# Side-chain swaps in a minibinder against a bacterial AAA family ATPase

The starting design is a 94-residue minibinder that lays two helices, joined by a loop, across a bacterial AAA family ATPase. All structures and binding effects described here are computed, not measured.

Target sequence: MRPRLNRTTSVACRTTPRSPNDMKRPPYLSRLRVVTERLPSESSFPFSLPFVGQLDLTFTAPVTFFVGENGSGKSTLLEAIAALNRLPVSGGARSDLGARHGPDTDSALSFALRPAFTRRAPDGYFLRSEFHAHFASLLDQRSDDPWFRMTGDPYEHYGGGSLHRRSHGEAFLSVVLNRFQRGIFLLDEPESALSPQRQLSLLLQMRTLARAGTAQFVIATHSPILLTYPGAQIVSFDQPSLPTVSLHETSHYQLTRQVLQDPEGFWRHLLVGGIQ

Starting design: SEELRARIRELFQEMKELAEKYGKVAAVLNAIKAVLKQKVFGDDEDNDKDTAEQKENLQELYKVIEAHAKVRKAHIKAMFALEDEIIALVKELQ

A model of the two together, with the target as the first chain:
């Protein structure tokens, strides 16, 4: 009689050898669906956004990019995701909840969404574009000014105080990512304050955390550099269905590549094709 | 130079007063949202509460959330304007 390997060692024959590097699925948030019964009768922002009425988004990778024109709802969906992950919708870390004037976790859109989780994220961070761009600019302008060092940080109530004061204008995204080894990270146009070289550094940091299987990134971006992240899911906001597209299908990548491959030829073509 | 320093201190004081004023407004809006959340989600997380009255309360909650978002955005813009003025004056001190 064969040993009980039919039950278990046939399990060895059915083997499930997986390396940590085969983890291509998101560790935390796996799906977002609209609950149509919770949509208001009259459609106003944010419920008037083209994708809301049919939202059914599956996250297929630990790194997901949202691409599309400004006003397409990328930031609004990030806010909803922040709320669903108990992150402040005004930005910052989960530890910023419960401050006296309090970040809040209320997103109108989030009340109409039902998430699916593989498991709950133990932590996270939400970088909002308006705070990031202005704050980075402030830090860059005053990094050597002793007067500004004396006056303190007036933005600490809005998550600014969670950014490290030790490193003015230095890659504060680096500081955030080094602090958080595990969790969900929502980044709204992080490239807006980053040189191309710093964008490459961000990609390497993201890769380290994502390969560890403990981090998930959802990033609204216009950067053709960030979009090159290998194996990322790219979600296009150009259509209400929010389709997953390839890097080569994005207009940002196609246009940038065409210009850089032959700048003089592209410029000549533009003048001939657009003239008169 | 003492005139510039005095103006900078005045702007920091204005920022503190603006942050305090917003904090009072935010507290009121959060209290209103808490009341509406209780009306919508109360003691029952069951979908059996999806009535016409519940939908009206949910729509009212949405209005308050969006009003708060508008107030917060206006507040942040005002804070950035004061900060831009401070940065310009700090540059003049150098």
């Amino acid at each position: 009689m064969r040993p009980r390997l039919n039950r278990t060692t046939s399990v060895a024959c059915r083997t499930t050898p997986r390396s940590p590097n085969d983890m291509k699925r998101p560790p935390y948030l796996s799906r977002l669906r609209v609950v149509t019964e919770r949509l208001p009768s009259e459609s106003s922002f944010p419920f008037s956004l083209p994708f809301v009425g049919q939202l059914d988004l599956t996250f297929t990778a630990p790194v997901t990019f949202f691409v599309g024109e400004n006003g397409s709802g990328k930031s609004t969906l990030l806010e909803a995701i922040a709320a669903l992950n108990r992150l402040p919708v005004s930005g910052g870390a989960r530890s910023d909840l419960g401050a006296r004037h309090g970040p809040d976790t209320d997103s109108a859109l989030s009340f109409a969404l039902r998430p699916a989780f593989t498991r709950r994220a133990p932590d996270g961070y939400f970088l909002r574009s308006e705070f990031h761009a202005h704050f980075a600019s402030l830090l860059d302008q005053r990094s050597d000014d002793p007067w500004f060092r004396m006056t303190g940080d007036p933005y600490e109530h809005y998550g600014g105080g969670s950014l490290h004061r030790r490193s003015h204008g230095e890659a504060f995204l680096s500081v955030v990512l080094n602090r958080f080894q595990r969790g969900i990270f929502l980044l709204d146009e992080p490239e807006s304050a980053l040189s191309p070289q710093r964008q490459l550094s961000l990609l390497l940091q993201m890769r380290t955390l994502a390969r560890a299987g403990t981090a998930q990134f959802v990033i609204a971006t216009h950067s053709p550099i960030l979009l090159t992240y290998p194996g990322a899911q790219i979600v296009s906001f150009d259509q209400p269905s929010l389709p997953t597209v390839s890097l080569h299908e994005t207009s940002h990548y196609q246009l940038t590549r065409q210009v850089l491959q032959d700048p003089e030829g592209f410029w000549r073509h533009l003048l001939v094709g657009g003239i008169q | 130079s003492e005139e510039l320093r005095a103006r900078i201190r005045e702007l920091f004081q204005e920022m503190k007063e603006l942050a305090e004023k917003y904090g009072k407004v935010a507290a009121v809006l959060n209290a209103i949202k808490a009341v509406l959340k209780q009306k919508v989600f109360g003691d029952d997380e069951d979908n059996d509460k999806d009535t016409a009255e519940q939908k009206e309360n949910l729509q009212e909650l949405y209005k308050v959330i969006e009003a708060h978002a508008k107030v917060r955005k206006a507040h942040i813009k005002a804070m950035f304007a004061l900060e831009d003025e401070i940065i310009a004056l700090v540059k003049e001190l150098q």

On the binder's first helix, Ile8 and Phe12 meet target Trp147 and Thr151, while Lys33 and Lys37 form salt bridges with target Asp106. On the second, Tyr62 and Ile65 cover a patch around target Phe111, Arg72 pairs with target Asp104, and His75 hydrogen-bonds to target Tyr158. Each design is compared with the template, the best sequence so far, from which it is made.

## 1. I65T

Binder Ile65, in the second helix, rests against target Asp106, Ala108 and Phe111. Threonine is predicted to be strongly beneficial, and this design becomes the template. Thr65 keeps those neighbors, and binder Leu61 now reaches target Phe111. A smaller, hydroxyl-bearing side chain may better suit this border between acidic and hydrophobic surface.

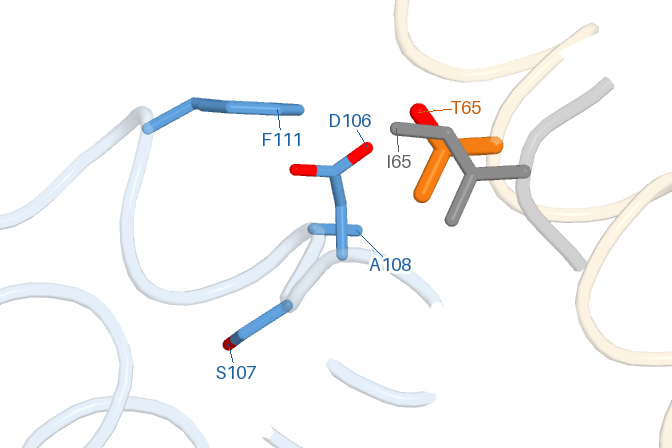
I65T, with the old side chain in gray, the new in orange, and target Asp106, Ser107, Ala108 and Phe111 in blue. These views use one predicted model apiece and draw its polar contacts as dashes; the description keeps to bonds found in a majority of the models.

## 2. E83D

Binder Glu83, late in the second helix, hydrogen-bonds to target Tyr155 and the His134 backbone. Shortening it is predicted to be neutral, so the template stays. Aspartate still bonds to both residues, which may explain the tolerance.

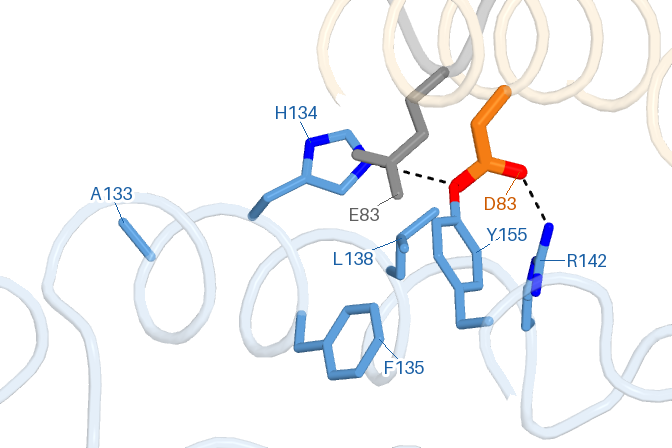
E83D beside target His134, Leu138 and Tyr155.

## 3. I8W and Y62L

Binder Ile8 touches target Trp147. Binder Tyr62 lies among target Pro40, Phe47, Ala108 and Phe111 and hydrogen-bonds to the Arg38 backbone. The pair is strongly disfavored by the calculation. No reliable complex emerges, so added bulk at position 8 cannot be separated from the shorter, branched side chain at 62.

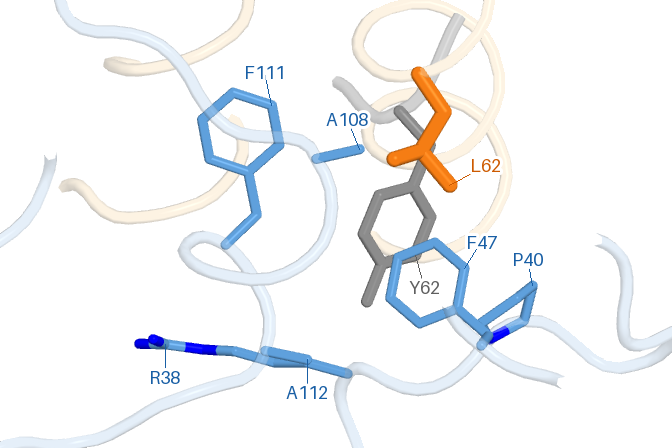
Y62L with target Arg38, Pro40, Phe47 and Phe111.

## 4. R9E and I87N

Binder Arg9, in the first helix, leans on target Trp147, and binder Ile87, in the second, on target His134 and Phe135. Together the swaps are expected to leave affinity about unchanged and are not kept. The binder shifts, with Glu9 still on the tryptophan and Asn87 against target Gln141.

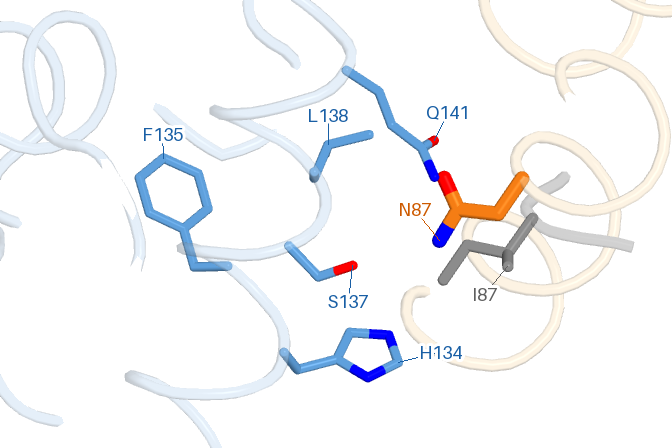
I87N near target His134, Phe135 and Gln141.

## 5. R9E

Binder Arg9, on target Trp147, is now swapped alone. The charge reversal is predicted to be neutral, and the template stands. Glutamate keeps the contact in a shifted pose, suggesting that the sign of the charge matters little here.

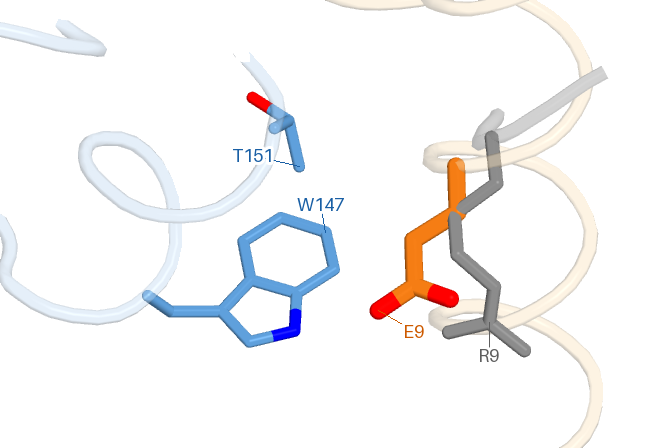
R9E next to target Trp147 and Thr151.

## 6. A69K

Binder Ala69, midway along the second helix, only grazes target Thr105. Lysine is neither favored nor disfavored by the calculation, so alanine remains. The longer chain brushes target Phe45, Glu79 and Thr105 without forming a salt bridge, so it probably adds little.

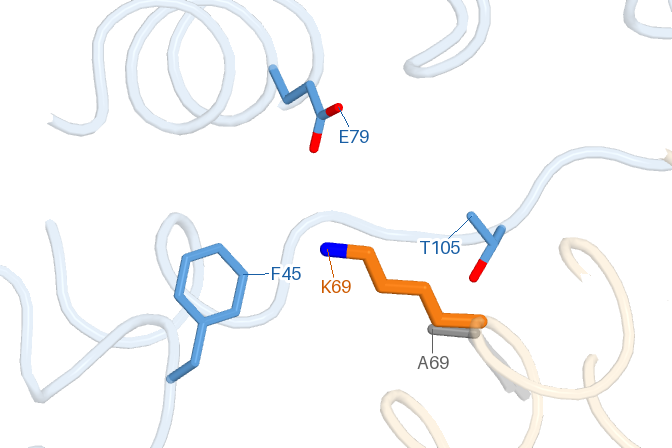
A69K with target Phe45, Glu79 and Thr105.

## 7. H75R

Binder His75 hydrogen-bonds to target Tyr158. Arginine is expected to reduce affinity sharply. The binder can no longer be placed with confidence, leaving the cause uncertain, though a long, charged side chain may fail to reproduce the compact ring's bonding geometry.

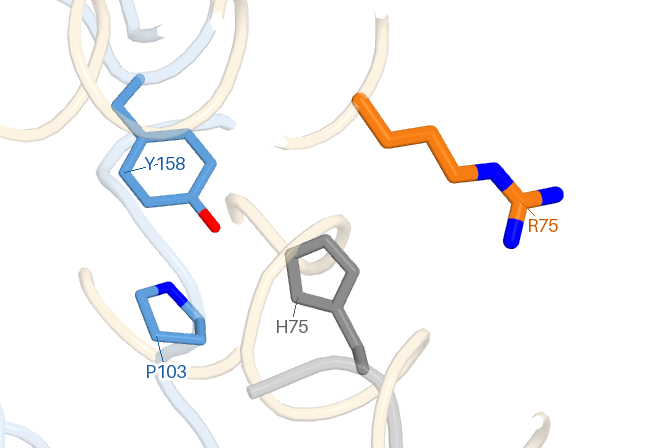
H75R laid onto the template's pose, with target Pro103 and Tyr158.

## 8. R72N

In the template, binder Arg72 hydrogen-bonds to target Ser90 and lies against Thr105. Asparagine is predicted to be strongly deleterious. It only skims target Pro103 and Thr105, and the binder shifts, losing first-helix contacts. The shorter, uncharged side chain probably cannot engage these target loops.

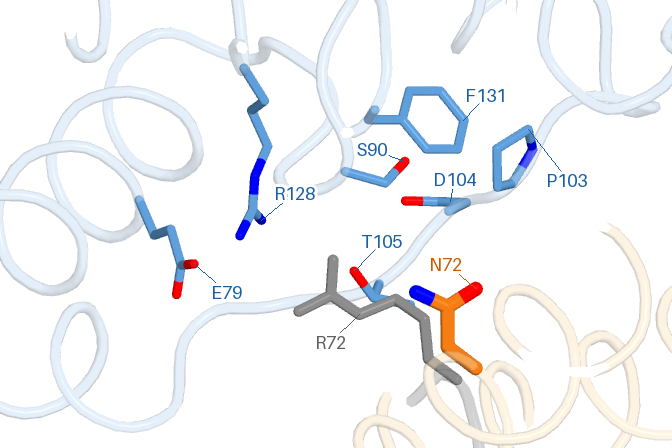
R72N among target Ser90, Pro103, Asp104 and Thr105.

## 9. F12I and F41P

In the first helix, binder Phe12 contacts target Phe148, Thr151 and Pro154, and binder Phe41 contacts target Arg38 and Phe111. The calculation strongly disfavors the pair. Ile12 loses the threonine, while Pro41 gives up its packing and makes a backbone hydrogen bond to the arginine. Proline may also distort the helix end, but neither swap is tested alone.

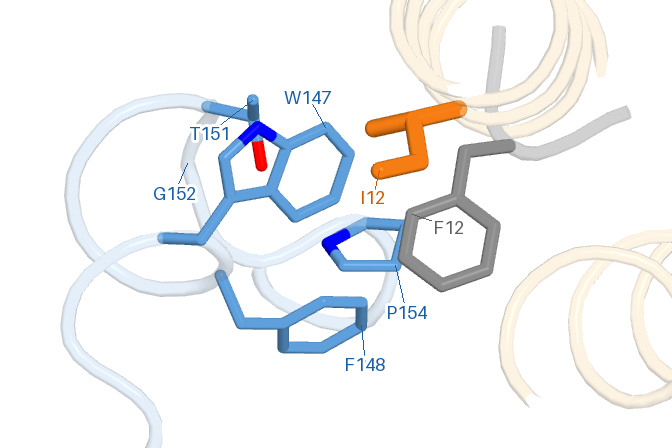
F12I beside target Phe148, Thr151 and Pro154.

## 10. R9F and Y62D

Binder Arg9 sits on target Trp147, and binder Tyr62 covers the patch around target Phe47 and Phe111. This design is predicted to be highly deleterious and yields no dependable pose. Burying a carboxylate among aromatic rings is a plausible cause, although R9F may contribute.

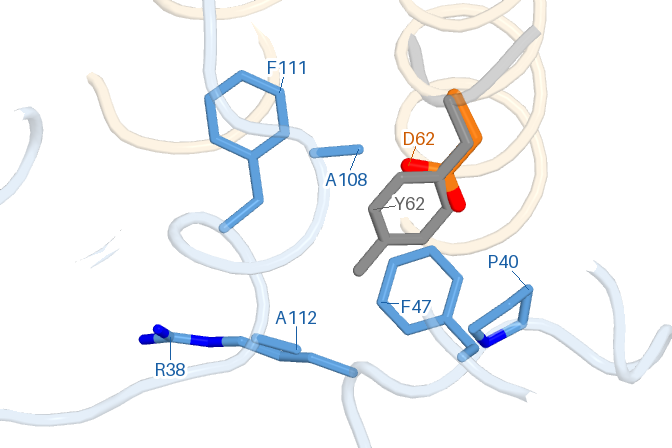
Y62D laid onto the template's pose, with target Pro40, Phe47 and Phe111.

## 11. L58A

Binder Leu58, early in the second helix, lies along target Arg38. Alanine is expected to reduce affinity. It hardly reaches the arginine, suggesting that leucine supplies useful packing against that long side chain.

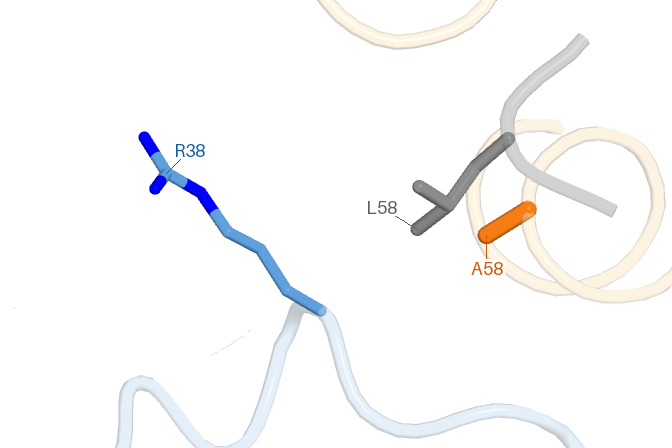
L58A opposite target Arg38.

## 12. F12Y and H68S

Binder Phe12 nestles against target Phe148, Thr151 and Pro154, while binder His68, in the second helix, touches target Thr105. The combination is disfavored by the calculation. In a shifted pose, Tyr12 moves to target Arg142 and Ser68 scarcely meets target Asp104. Lost packing at either site could be responsible.

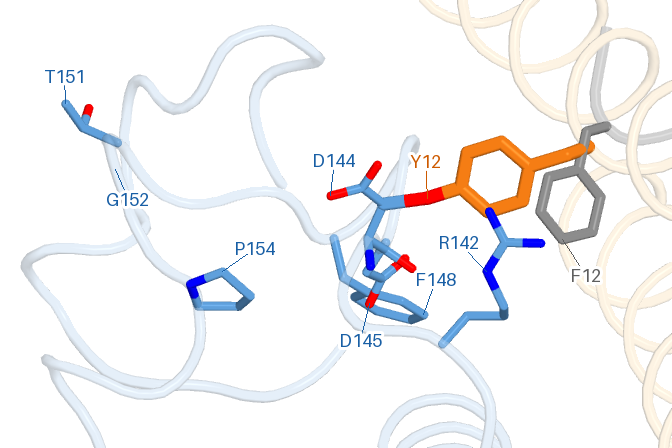
F12Y with target Arg142, Phe148, Thr151 and Pro154.

## 13. F12K and E83N

Binder Phe12 occupies the site by target Phe148, and binder Glu83 bonds to target His134 and Tyr155. The pair is predicted to be neutral and is not retained. The binder moves, placing Lys12 on target Thr151 and Asn83 on target Pro154. The contacts do not explain why the lost interactions cost so little.

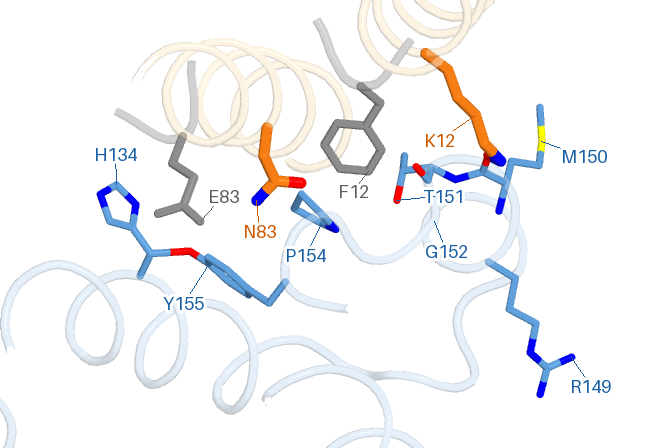
E83N and F12K near target His134, Thr151, Pro154 and Tyr155.

## 14. F41Y and R72K

Binder Phe41 rests on target Arg38 and Phe111, and binder Arg72 bonds to target Ser90. These swaps are expected to reduce affinity. Tyr41 trades packing against target Phe111 for a hydrogen bond to its backbone. Lys72 leaves the serine to pair with target Asp104 and bond to nearby backbone. The new polar contacts apparently do not repay the losses, though either swap could be responsible.

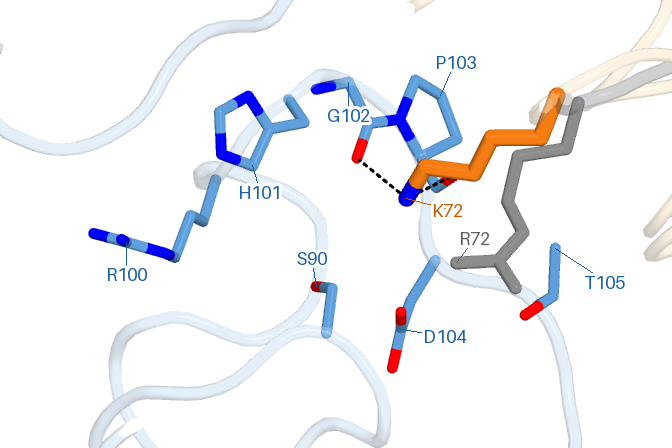
R72K among target Ser90, Gly102, Pro103 and Asp104.

## 15. Y62M and E83A

Binder Tyr62 covers target Phe47 and Phe111 and bonds to the Arg38 backbone, while binder Glu83 bonds to target His134 and Tyr155. The pair is predicted to be beneficial, and both swaps enter the template. Met62 lies against target Phe47, Phe111 and Ala112, and Ala83 makes no lasting contact. The pose shifts, bringing binder Met79 to target Tyr158 and binder Ile87 to target Leu138. Flexible methionine may fit the hydrophobic patch well, or alanine may let the helix resettle.

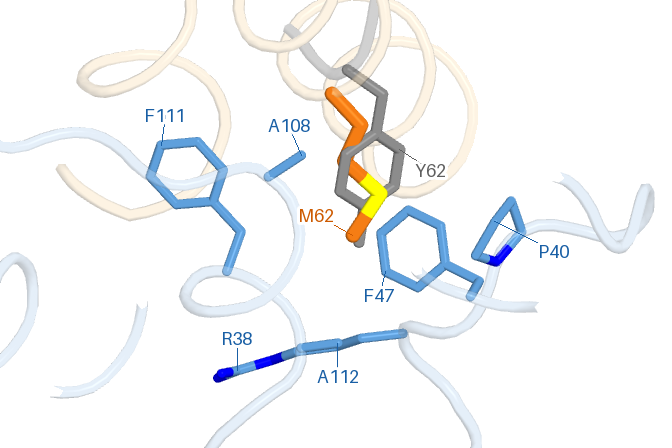
Y62M with target Phe47, Phe111 and Ala112.

## 16. D46Y and I76E

Binder Asp46, in the loop, has no stable partner, and binder Ile76, in the second helix, touches target Phe131. The swaps are expected to enhance affinity, and both are kept. Tyr46 lies against target Arg120, and Glu76 forms a salt bridge with target Arg128 despite the nearby like charge of Glu130. Binder Glu45 and Asp48 also gain salt bridges to target Arg86 and Arg114. The benefit may come from the engaged loop, the charge pair at 76, or both.

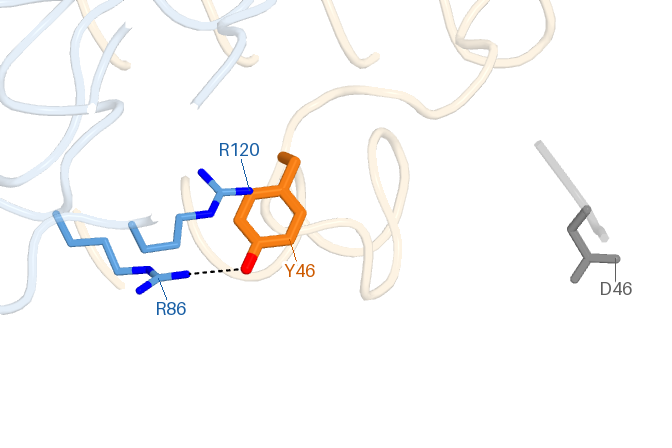
D46Y, with the previous binder laid onto the new pose, beside target Arg86 and Arg120.

## What the predictions favor

Design 16 is the best overall. It carries D46Y, Y62M, I65T, I76E and E83A, has a confidently modelled interface, and is strongly favored over the start.

Final design: SEELRARIRELFQEMKELAEKYGKVAAVLNAIKAVLKQKVFGDDEYNDKDTAEQKENLQELMKVTEAHAKVRKAHEKAMFALADEIIALVKELQ

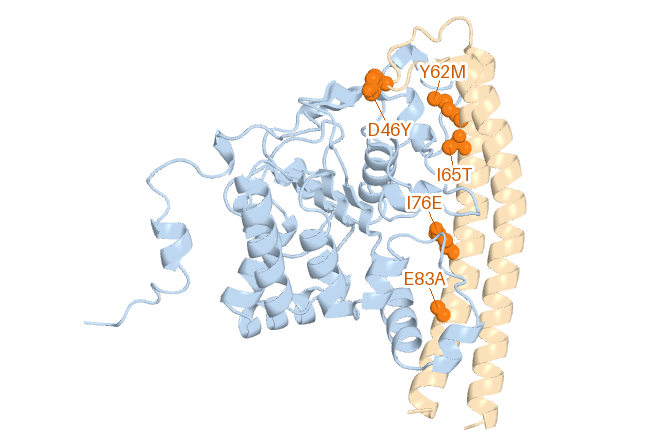
The final complex, with the target in pale blue, the binder in pale orange, and side chains that differ from the start as orange spheres.

Around target Phe47 and Phe111, the predictions favor hydrophobic cover from binder Phe41, Leu61 and Met62, with Leu58 against target Arg38. Small, polar Thr65 at the edge of this patch gives the only gain traced to a single swap. Farther along the helix, they favor keeping binder Arg72 by target Ser90 and Asp104, and binder His75 on target Tyr158.

The best design also matches charges: binder Lys33 and Lys37 face target Asp106, while binder Glu45, Asp48 and Glu76 face target arginines. Binder Tyr46 with Glu76, and Met62 with Ala83, are supported only as pairs. Binder positions 9, 69, 83 and 87 tolerate some variation, and the evidence at 12 is mixed.

The predictions argue against shortening binder Leu58 or Arg72 and against arginine at 75. Less certainly, because these swaps come with others, they also disfavor leucine or aspartate at 62 and proline or tyrosine at 41.